# Mutations in a nanobody directed at a Rap1a immunity protein domain

The target is a Rap1a immunity protein domain-containing protein from Bradyrhizobium sediminis, possibly a single domain of it.

Target sequence: MAKPLRLVLAAMISITFSGSVVRAEKVSEVLARTPKKTADFVAYCTDHFGDCRTIIISVDIEHLAESKPHVCTIRSKNNDVATKSIVGWLAQHKEIHGKPTRAGIGAAIKALWPC

Starting nanobody sequence: QVQLVESGGGLVQAGGSLRLSCAASGLTISDYDMGWFRQAPGKEREFVAAIFNIDFTYYADSVKGRFTISRDNSKNTQYLQMNSLKPEDTAVYYCAASLLYSSLLRGNPDYWGQGTQVTVSS

Computed backbone of the complex, before any changes:
């Protein structure tokens, strides 16, 4: 029943690629742990601030890089401060708690840094 | 005083590799979003790659899969490994640093380096 995952083979293939190739960024592992609903994300941030910061900042970067120039984005020079502001806003706006985490983050960014 | 000093440029045959370095002083690169831009003769400076202070990386489509950005915080230095080089990669390459990743991605970083020439011959 529990078949060993071929992830070991994929990791072995990555290991056999020697030389100057830099490994894929591990942010993807943090993003895979993202709670699906905003309420669960806010609760998650209480004990997982580092993951919370990574999720929020990565979501904003990806949206900004893929979107047109008029996208609202975080305009804080301190990622910790931005993260705390967004989580605080989400905690106080229960109307967004049933929405997907990425939509909640987007709403908070638009509210805190209007375009 | 902030300084970003690029090195490792030069002349290389198509298909070859180069590794660029950008040594920073006056700032701690782990606090910054770091990037590389390039400017070919007669063209506008264009984004190449970024490594953000959360260690997320982003690449222009024209270099994805061939170029790899990295950093060594203990040496306060970022790197651009450039493989499978093409003549269209010929440009002056600039190191960039910004506290705002939006400013970096939009080509308006807080600091620029002086640039290093990369020439890829046919």
């Amino acid at each position: 029943m529990a078949k060993p995952l071929r992830l070991v083979l994929a990791a072995m293939i990555s290991i056999t690629f020697s030389g100057s190739v830099v490994r894929a960024e591990k942010v993807s592992e943090v993003l895979a742990r993202t709670p699906k609903k905003t309420a669960d994300f806010v609760a998650y941030c209480t004990d997982h601030f580092g993951d919370c910061r990574t999720i929020i900042i990565s979501v904003d970067i990806e949206h900004l890089a893929e979107s047109k120039p008029h996208v609202c984005t975080i305009r804080s020079k301190n990622n910790d401060v931005a993260t705390k502001s967004i989580v605080g806003w989400l905690a106080q706006h229960k109307e967004i708690h049933g929405k997907p985490t990425r939509a909640g983050i987007g709403a908070a960014i638009k509210a805190l840094w209007p375009c | 005083q902030v300084q970003l000093v690029e090195s490792g440029g030069g002349l290389v045959q198509a298909g070859g590799s180069l590794r660029l370095s950008c040594a920073a002083s006056g700032l701690t690169i782990s606090d910054y979003d770091m990037g590389w831009f390039r400017q070919a003769p007669g063209k506008e400076r264009e984004f190449v790659a970024a490594i953000f202070n959360i260690d997320f990386t982003y690449y222009a489509d024209s270099v994805k899969g061939r170029f790899t950005i990295s950093r060594d915080n203990s040496k306060n230095t970022q790197y651009l490994q450039m493989n499978s080089l093409k003549p269209e990669d010929t440009a002056v390459y600039y190191c960039a640093a910004s506290l705002l990743y939006s400013s970096l991605l939009r080509g308006n970083p807080d600091y620029w380096g002086q640039g290093t020439q990369v020439t890829v011959s046919s």

The site combines a helical face of the target, including I57, D60, I61, L64 and A65, with nearby V27 and N79 and a loop running from P69 to K77. The nanobody, numbered sequentially rather than by an antibody scheme, approaches through CDR2 and CDR3. At the outset its F52, I54, F56, Y58, Y101 and L105 meet the helical face, while L100 and R106 reach the loop.

All structures and changes in binding described here are computed, not measured. Each variant is built on the current lead, initially the starting design, and its mutations are kept only if it becomes the new lead.

## D55→G

Binder D55, in CDR2, only grazes target V27. With D55→G, the predicted hold of the binder on the target loosens. The glycine brushes target R23 and A24, and the pose shifts. Despite new contacts elsewhere, binder I54, Y58 and L100 leave target I57, A65 and K77, respectively, which may account for the decline.

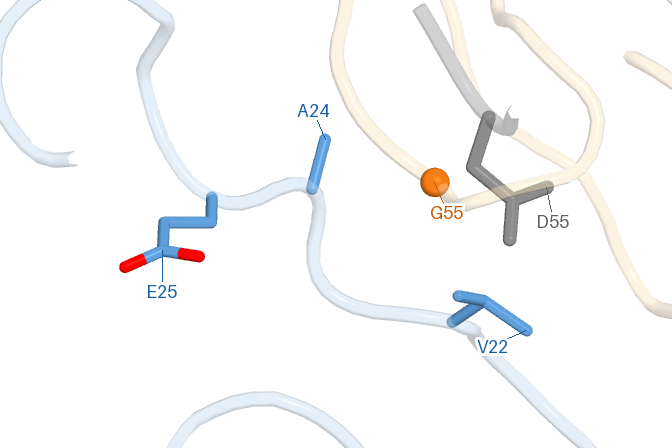
D55→G near target V22, A24 and E25, with the old side chain gray, the new one orange and target residues blue. Here and below, any dashes link polar atoms that lie close in one sampled model; the text counts only contacts that most of the models share.

## L99→F/L100→I

In CDR3, binder L100 rests against target K77, which L99 only skims. What is modeled here is L99→F/L100→I, and it appears to impair binding. Both new side chains contact K77, and binder L105 gains target I61, but binder R106 loses its hydrogen bond to the target P69 backbone. The altered shapes may disturb CDR3, although neither mutation is isolated.

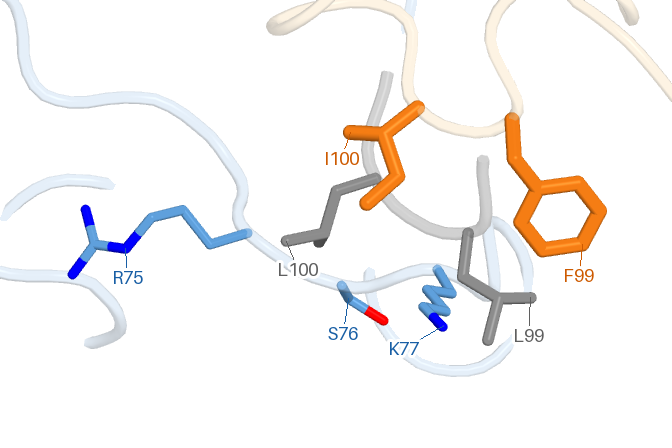
L99→F/L100→I beside target R75, S76 and K77.

## D55→G/F56→L/S103→G

Binder F56 lies against target V27, I61 and E62, D55 grazes V27, and S103 in CDR3 has no lasting contact. For predicted binding, D55→G/F56→L/S103→G is strongly beneficial, and this variant becomes the current lead. L56 keeps V27 and I61 and exchanges E62 for target S58, while both glycines contribute little or no contact. Leucine may fit this surface better than a rigid ring, but this comparison cannot divide the credit.

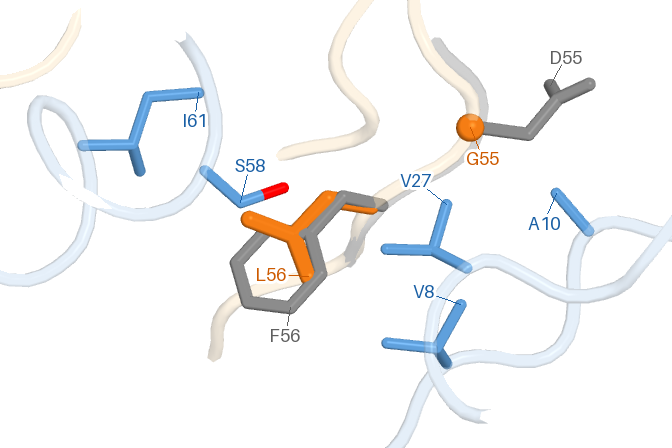
F56→L and D55→G near target V27, S58 and I61, with the old binder laid onto the new pose.

## L56→V

Binder L56 spans target V27, S58 and I61. The predicted affinity conferred by L56→V falls far below that of the current lead. Valine retains only V27, the pose shifts, and binder R106 loses the hydrogen bond it makes in the lead to the target V71 backbone. The shorter side chain probably cannot bridge V27 and the helix.

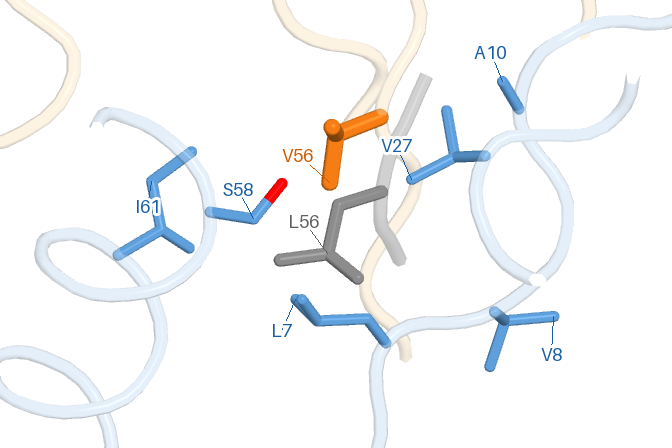
L56→V among target V27, S58 and I61.

## G55→T

Binder G55 makes glancing contact with target A10 and V27. With G55→T, the modeled hold on the target loosens greatly. Threonine still brushes V27, but the pose changes. The contacts do not explain the loss; a β-branched residue may strain the CDR2 turn.

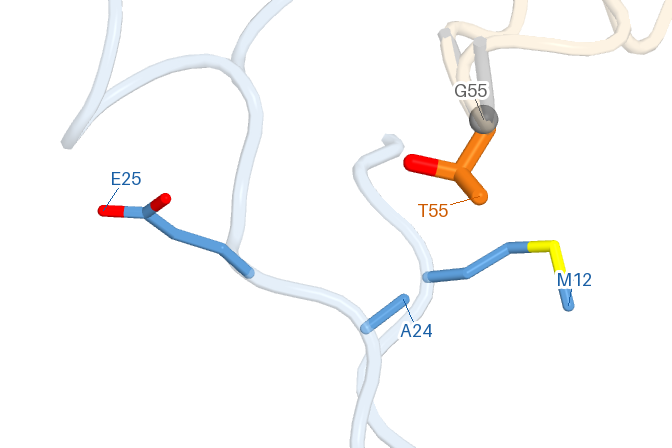
G55→T near target M12, A24 and E25, with the old binder laid onto the new pose.

## I54→Y/L100→H/Y101→L

Binder I54 contacts target I57 and S58, and L100 contacts K77. Binder Y101 lies across target I57, D60, I61 and L64 and hydrogen-bonds to D60. In the model, I54→Y/L100→H/Y101→L appears to impair binding severely. The complex cannot be placed reliably, so its new contacts are unknown. Leucine cannot reproduce the tyrosine's hydrogen bond, but any of the mutations could contribute.

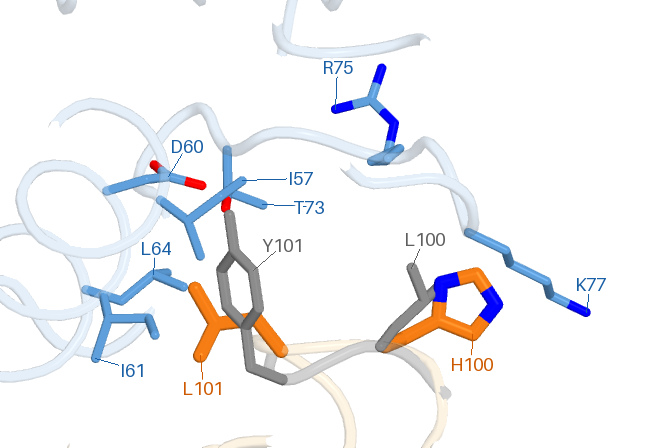
Y101→L and L100→H near target D60, I61, L64 and K77, with the variant laid onto the earlier design's pose.

## N53→K

Binder N53, in CDR2, hydrogen-bonds to target N79. For binding, N53→K is predicted to be beneficial, and it joins the current lead. The pose shifts, and the lysine instead hydrogen-bonds to the backbone of target K77. A longer polar side chain may reach a partner more comfortably.

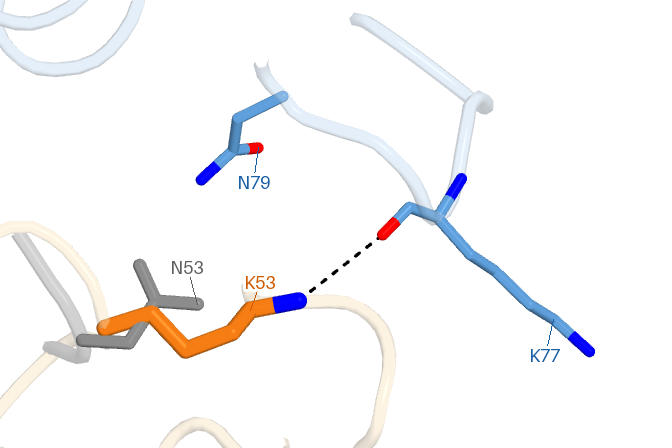
N53→K beside target K77 and N79.

## Y101→R/S102→R

Binder Y101 covers the helix around target D60, while S102 skims target L64 and T73. The computed affinity of Y101→R/S102→R trails that of the current lead. R101 keeps I57 and I61, forms a salt bridge with D60 and hydrogen-bonds to target N79, but leaves L64. R102 meets L64 and T73 and bonds to the target V71 backbone, which binder R106 releases. The pose shifts, drawing binder I54 and L56 off target S58. The added polar bonds apparently do not repay this rearrangement.

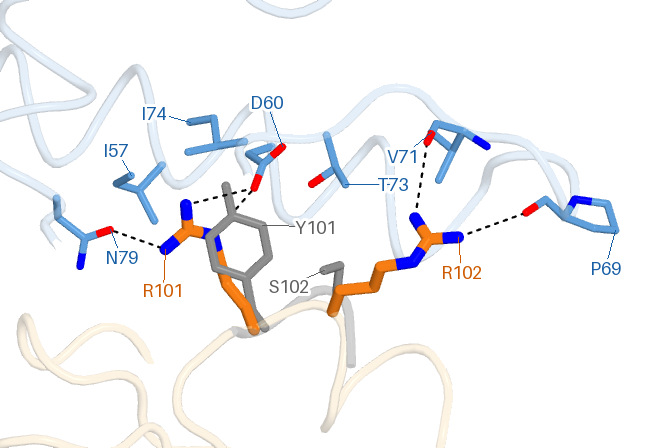
Y101→R/S102→R among target I57, D60, V71, T73 and N79.

## L56→F

Binder L56 sits against target V27, S58 and I61. With L56→F, which restores the original residue, the predicted hold loosens. Phenylalanine again contacts E62 instead of S58. This isolated reversal suggests that leucine supplies at least part of the gain seen with D55→G/F56→L/S103→G.

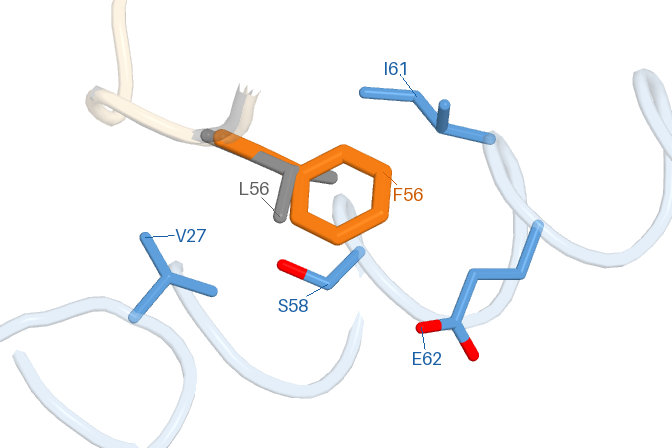
L56→F among target V27, S58, I61 and E62.

## L99→D

In the current lead, binder L99 leans on target K77. The modeled mutation L99→D appears to leave binding essentially unaffected, and it is not kept. Aspartate maintains the contact and adds a salt bridge to K77, while binder L100 gains target S76. The cost of taking water away from the charges may cancel their attraction.

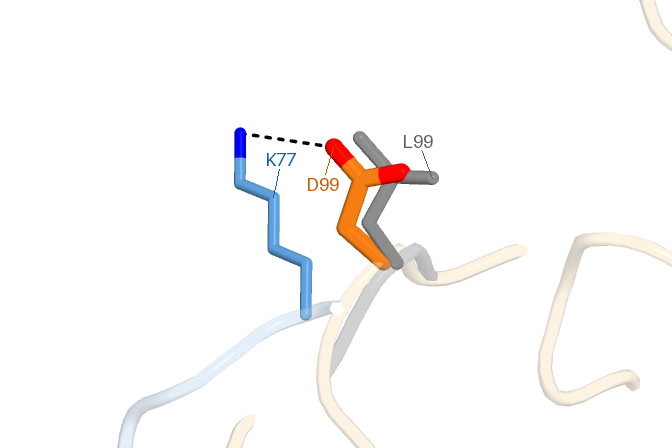
L99→D beside target K77.

## F52→G

Binder F52, in CDR2, presses against target I61. For predicted binding, F52→G is highly detrimental. No trustworthy arrangement of the complex emerges. Removing the ring probably uncovers I61 and may also deprive the binder's own loops of support.

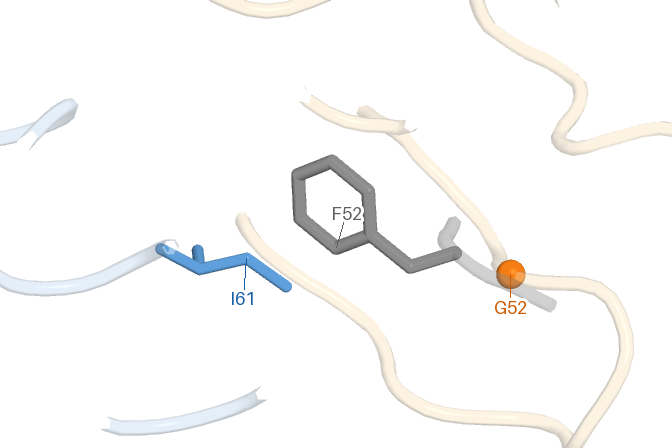
F52→G beside target I61.

## K53→E/R106→H

Binder K53 and R106 hydrogen-bond to the target backbone at K77 and V71, respectively. The predicted affinity of K53→E/R106→H exceeds that of the current lead, which this variant replaces. E53 forms a salt bridge with target R53 and a hydrogen bond to N79, whereas H106 only brushes target L64 and P69. An acid plausibly suits the surroundings of target R53 and K77, although the two mutations are not tested separately.

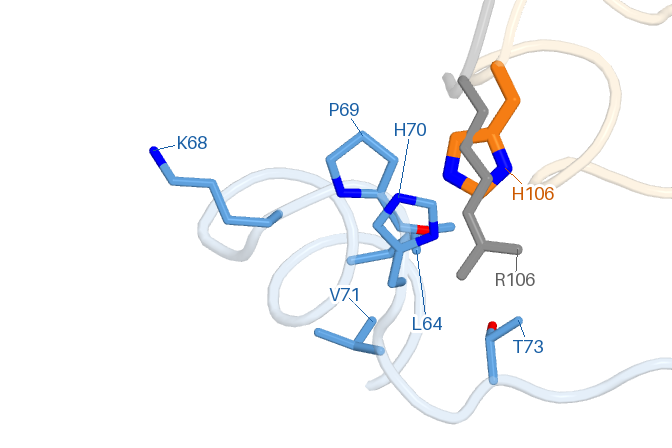
R106→H near target L64, P69 and V71.

## L56→I/Y58→N

Binder L56 now contacts target V27 and I61, and binder Y58 covers target A65. With L56→I/Y58→N, the computed hold loosens sharply. I56 meets target V27 and S58 but not I61, and N58 merely grazes I61 and A65. The shifted pose brings new hydrogen bonds to target N79, but binder E53 loses its own, and L99 and L100 leave target K77. Reduced nonpolar coverage of the helix is a likely cause.

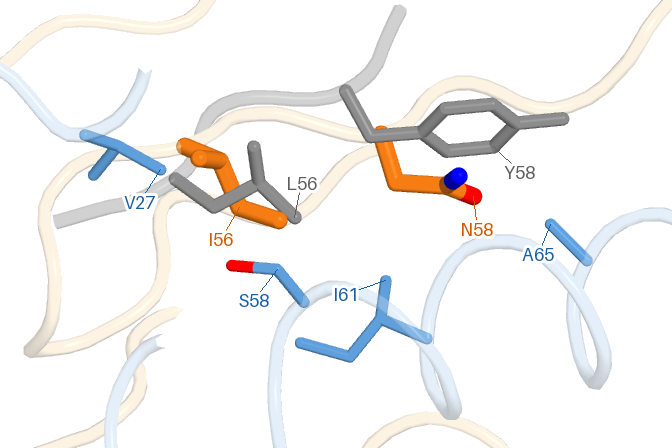
L56→I/Y58→N near target V27, S58, I61 and A65.

## S102→R

Binder S102 lightly touches target L64, T73 and I74. Modeled alone, S102→R appears to impair binding. Arginine hydrogen-bonds to the I74 backbone and lies against target R75, but binder L99 loses K77 and L100 loses R75. The large side chain seems to gain its contacts at its neighbors' expense.

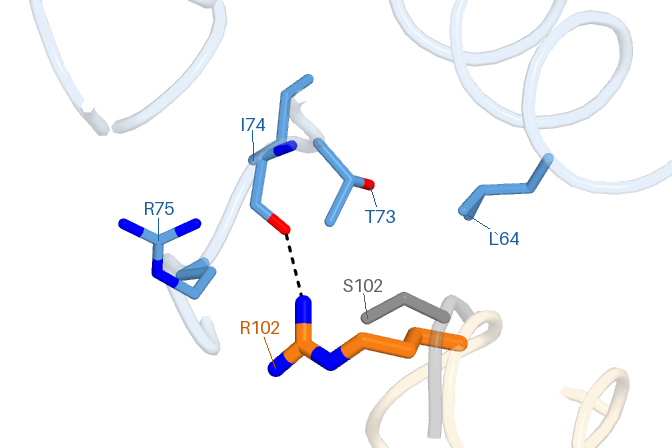
S102→R among target L64, T73, I74 and R75.

## G55→D

Binder G55 has only marginal contact with target V27. For predicted binding, G55→D is about neutral, and glycine is retained. Aspartate grazes V27 in the same way, so glycine seems unnecessary in this background. Both residues tolerate turn conformations that threonine disfavors, which may explain the results of G55→D and G55→T.

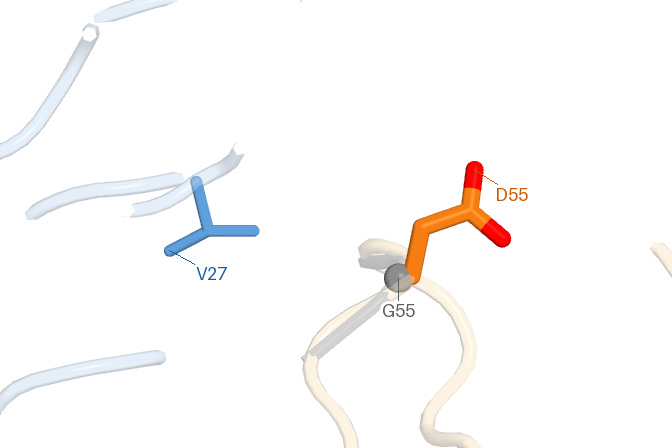
G55→D beside target V27.

## Y101→F/S102→R

Binder Y101 covers the helix and donates a hydrogen bond to target D60, with S102 at the edge of the target loop. The expected affinity of Y101→F/S102→R lies far below that of the current lead. F101 has no persistent target contact, R102 meets L64, and binder L100 loses target R75. Because S102→R alone costs less, the tyrosine hydroxyl probably helps to seat the ring.

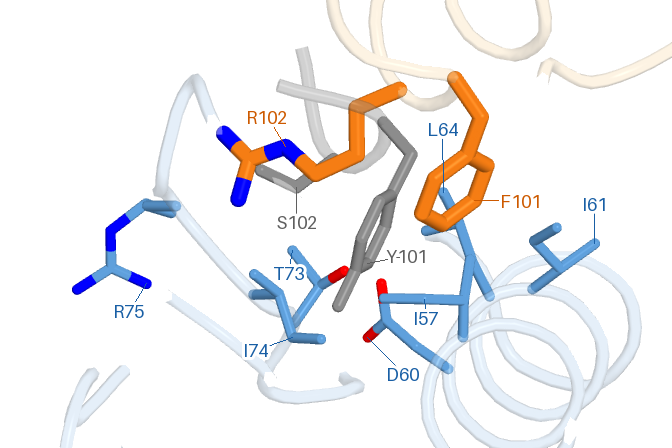
Y101→F/S102→R near target I57, D60, I61, L64 and R75.

## L99→I/S102→W

Binder L99 contacts target K77, and S102 skims L64, T73 and I74. With L99→I/S102→W, the predicted hold weakens greatly. I99 keeps no stable contact, and W102 lies against target I74 and R75, while binder L100 loses R75. Bulk at position 102 may again crowd out neighboring contacts, though the isoleucine could share responsibility.

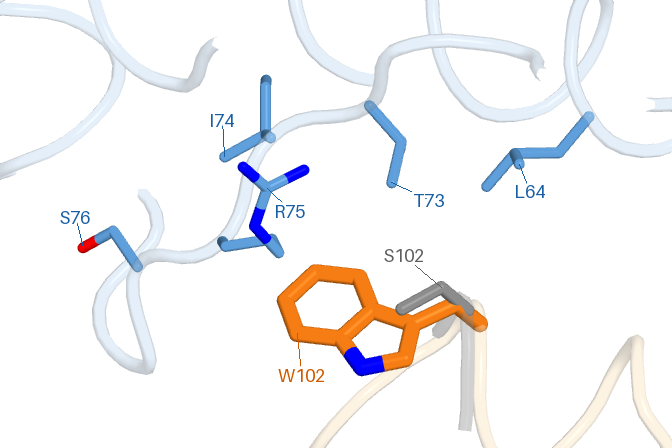
S102→W among target L64, T73, I74, R75 and S76.

## I54→M/L100→M/Y101→D

Binder I54 meets target I57 and S58, L100 lies along target R75, S76 and K77, and Y101 bonds to D60. What is modeled is I54→M/L100→M/Y101→D, and it appears to damage binding severely. The binder's position is too uncertain to assign contacts. Aspartate would remove the ring and bring a negative charge near D60, but its effect cannot be separated from that of the methionines.

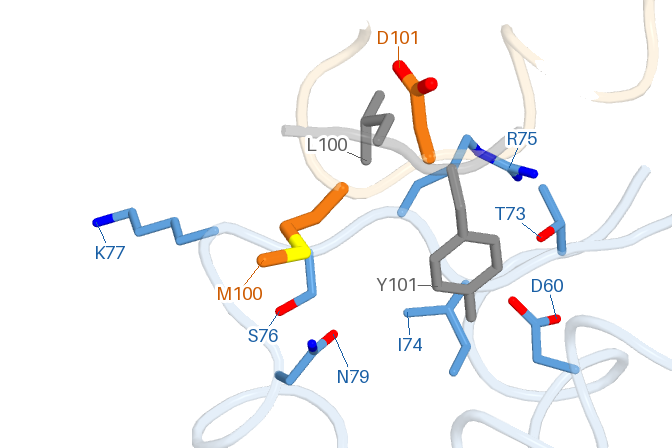
Y101→D and L100→M near target D60, R75, S76 and K77.

## L56→H/Y101→K

Binder L56 and Y101 both contact target I61, with L56 also reaching V27 and Y101 reaching I57, D60 and L64. For predicted binding, L56→H/Y101→K is detrimental. H56 keeps V27 and I61 and adds a hydrogen bond to target S58. K101 keeps I57 and I61 and bonds to target N79, but abandons D60 and L64. Although binder S102 and L105 gain helix contacts, the polar replacements probably suit this largely nonpolar face less well.

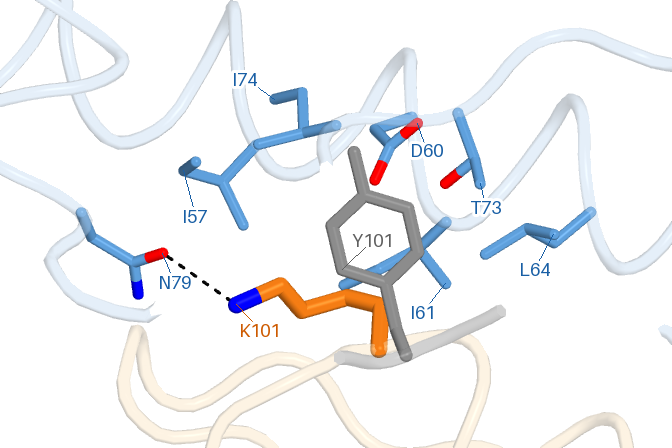
Y101→K among target I57, D60, I61, L64 and N79.

## The final design and what the target favors

The best design overall is the K53→E/R106→H variant, which differs from the start by N53→E/D55→G/F56→L/S103→G/R106→H. Its interface is modeled with confidence, and its predicted binding is far better than that of the start.

Final nanobody sequence: QVQLVESGGGLVQAGGSLRLSCAASGLTISDYDMGWFRQAPGKEREFVAAIFEIGLTYYADSVKGRFTISRDNSKNTQYLQMNSLKPEDTAVYYCAASLLYSGLLHGNPDYWGQGTQVTVSS

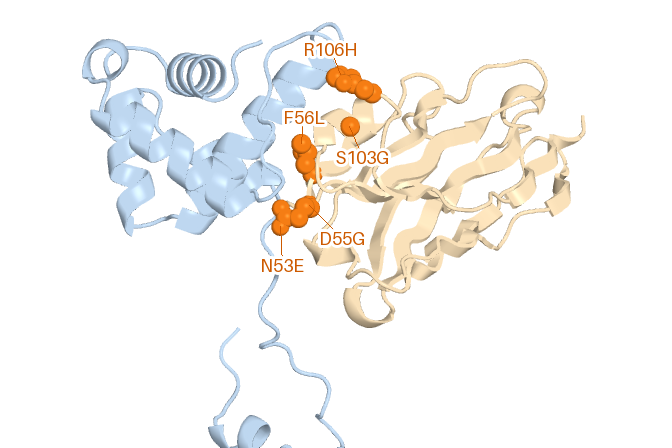
The final complex, with the target pale blue, the binder pale orange and side chains that differ from the start shown as orange spheres.

The predictions favor nonpolar coverage of the target helix, centered on I61. Binder F52 supplies a ring there, leucine at 56 bridges V27 and I61, and Y101 combines broad contact with a hydrogen bond to D60. Every variant replacing this tyrosine fares worse, though each carries other mutations. Binder I54, Y58 and L105 extend the coverage to target I57, A65 and L64, and L100 follows the loop from R75 to K77, but none is tested alone.

At the edge, the predictions favor a long polar residue at binder position 53, with glutamate, paired with H106, in the best design. Position 99 accepts leucine or aspartate, position 55 accepts glycine or aspartate in the final background, and position 102 does best as the small serine. They disfavor glycine at 52, threonine at 55, valine or phenylalanine at 56, bulk at 102, and new polar bonds obtained at the expense of existing packing.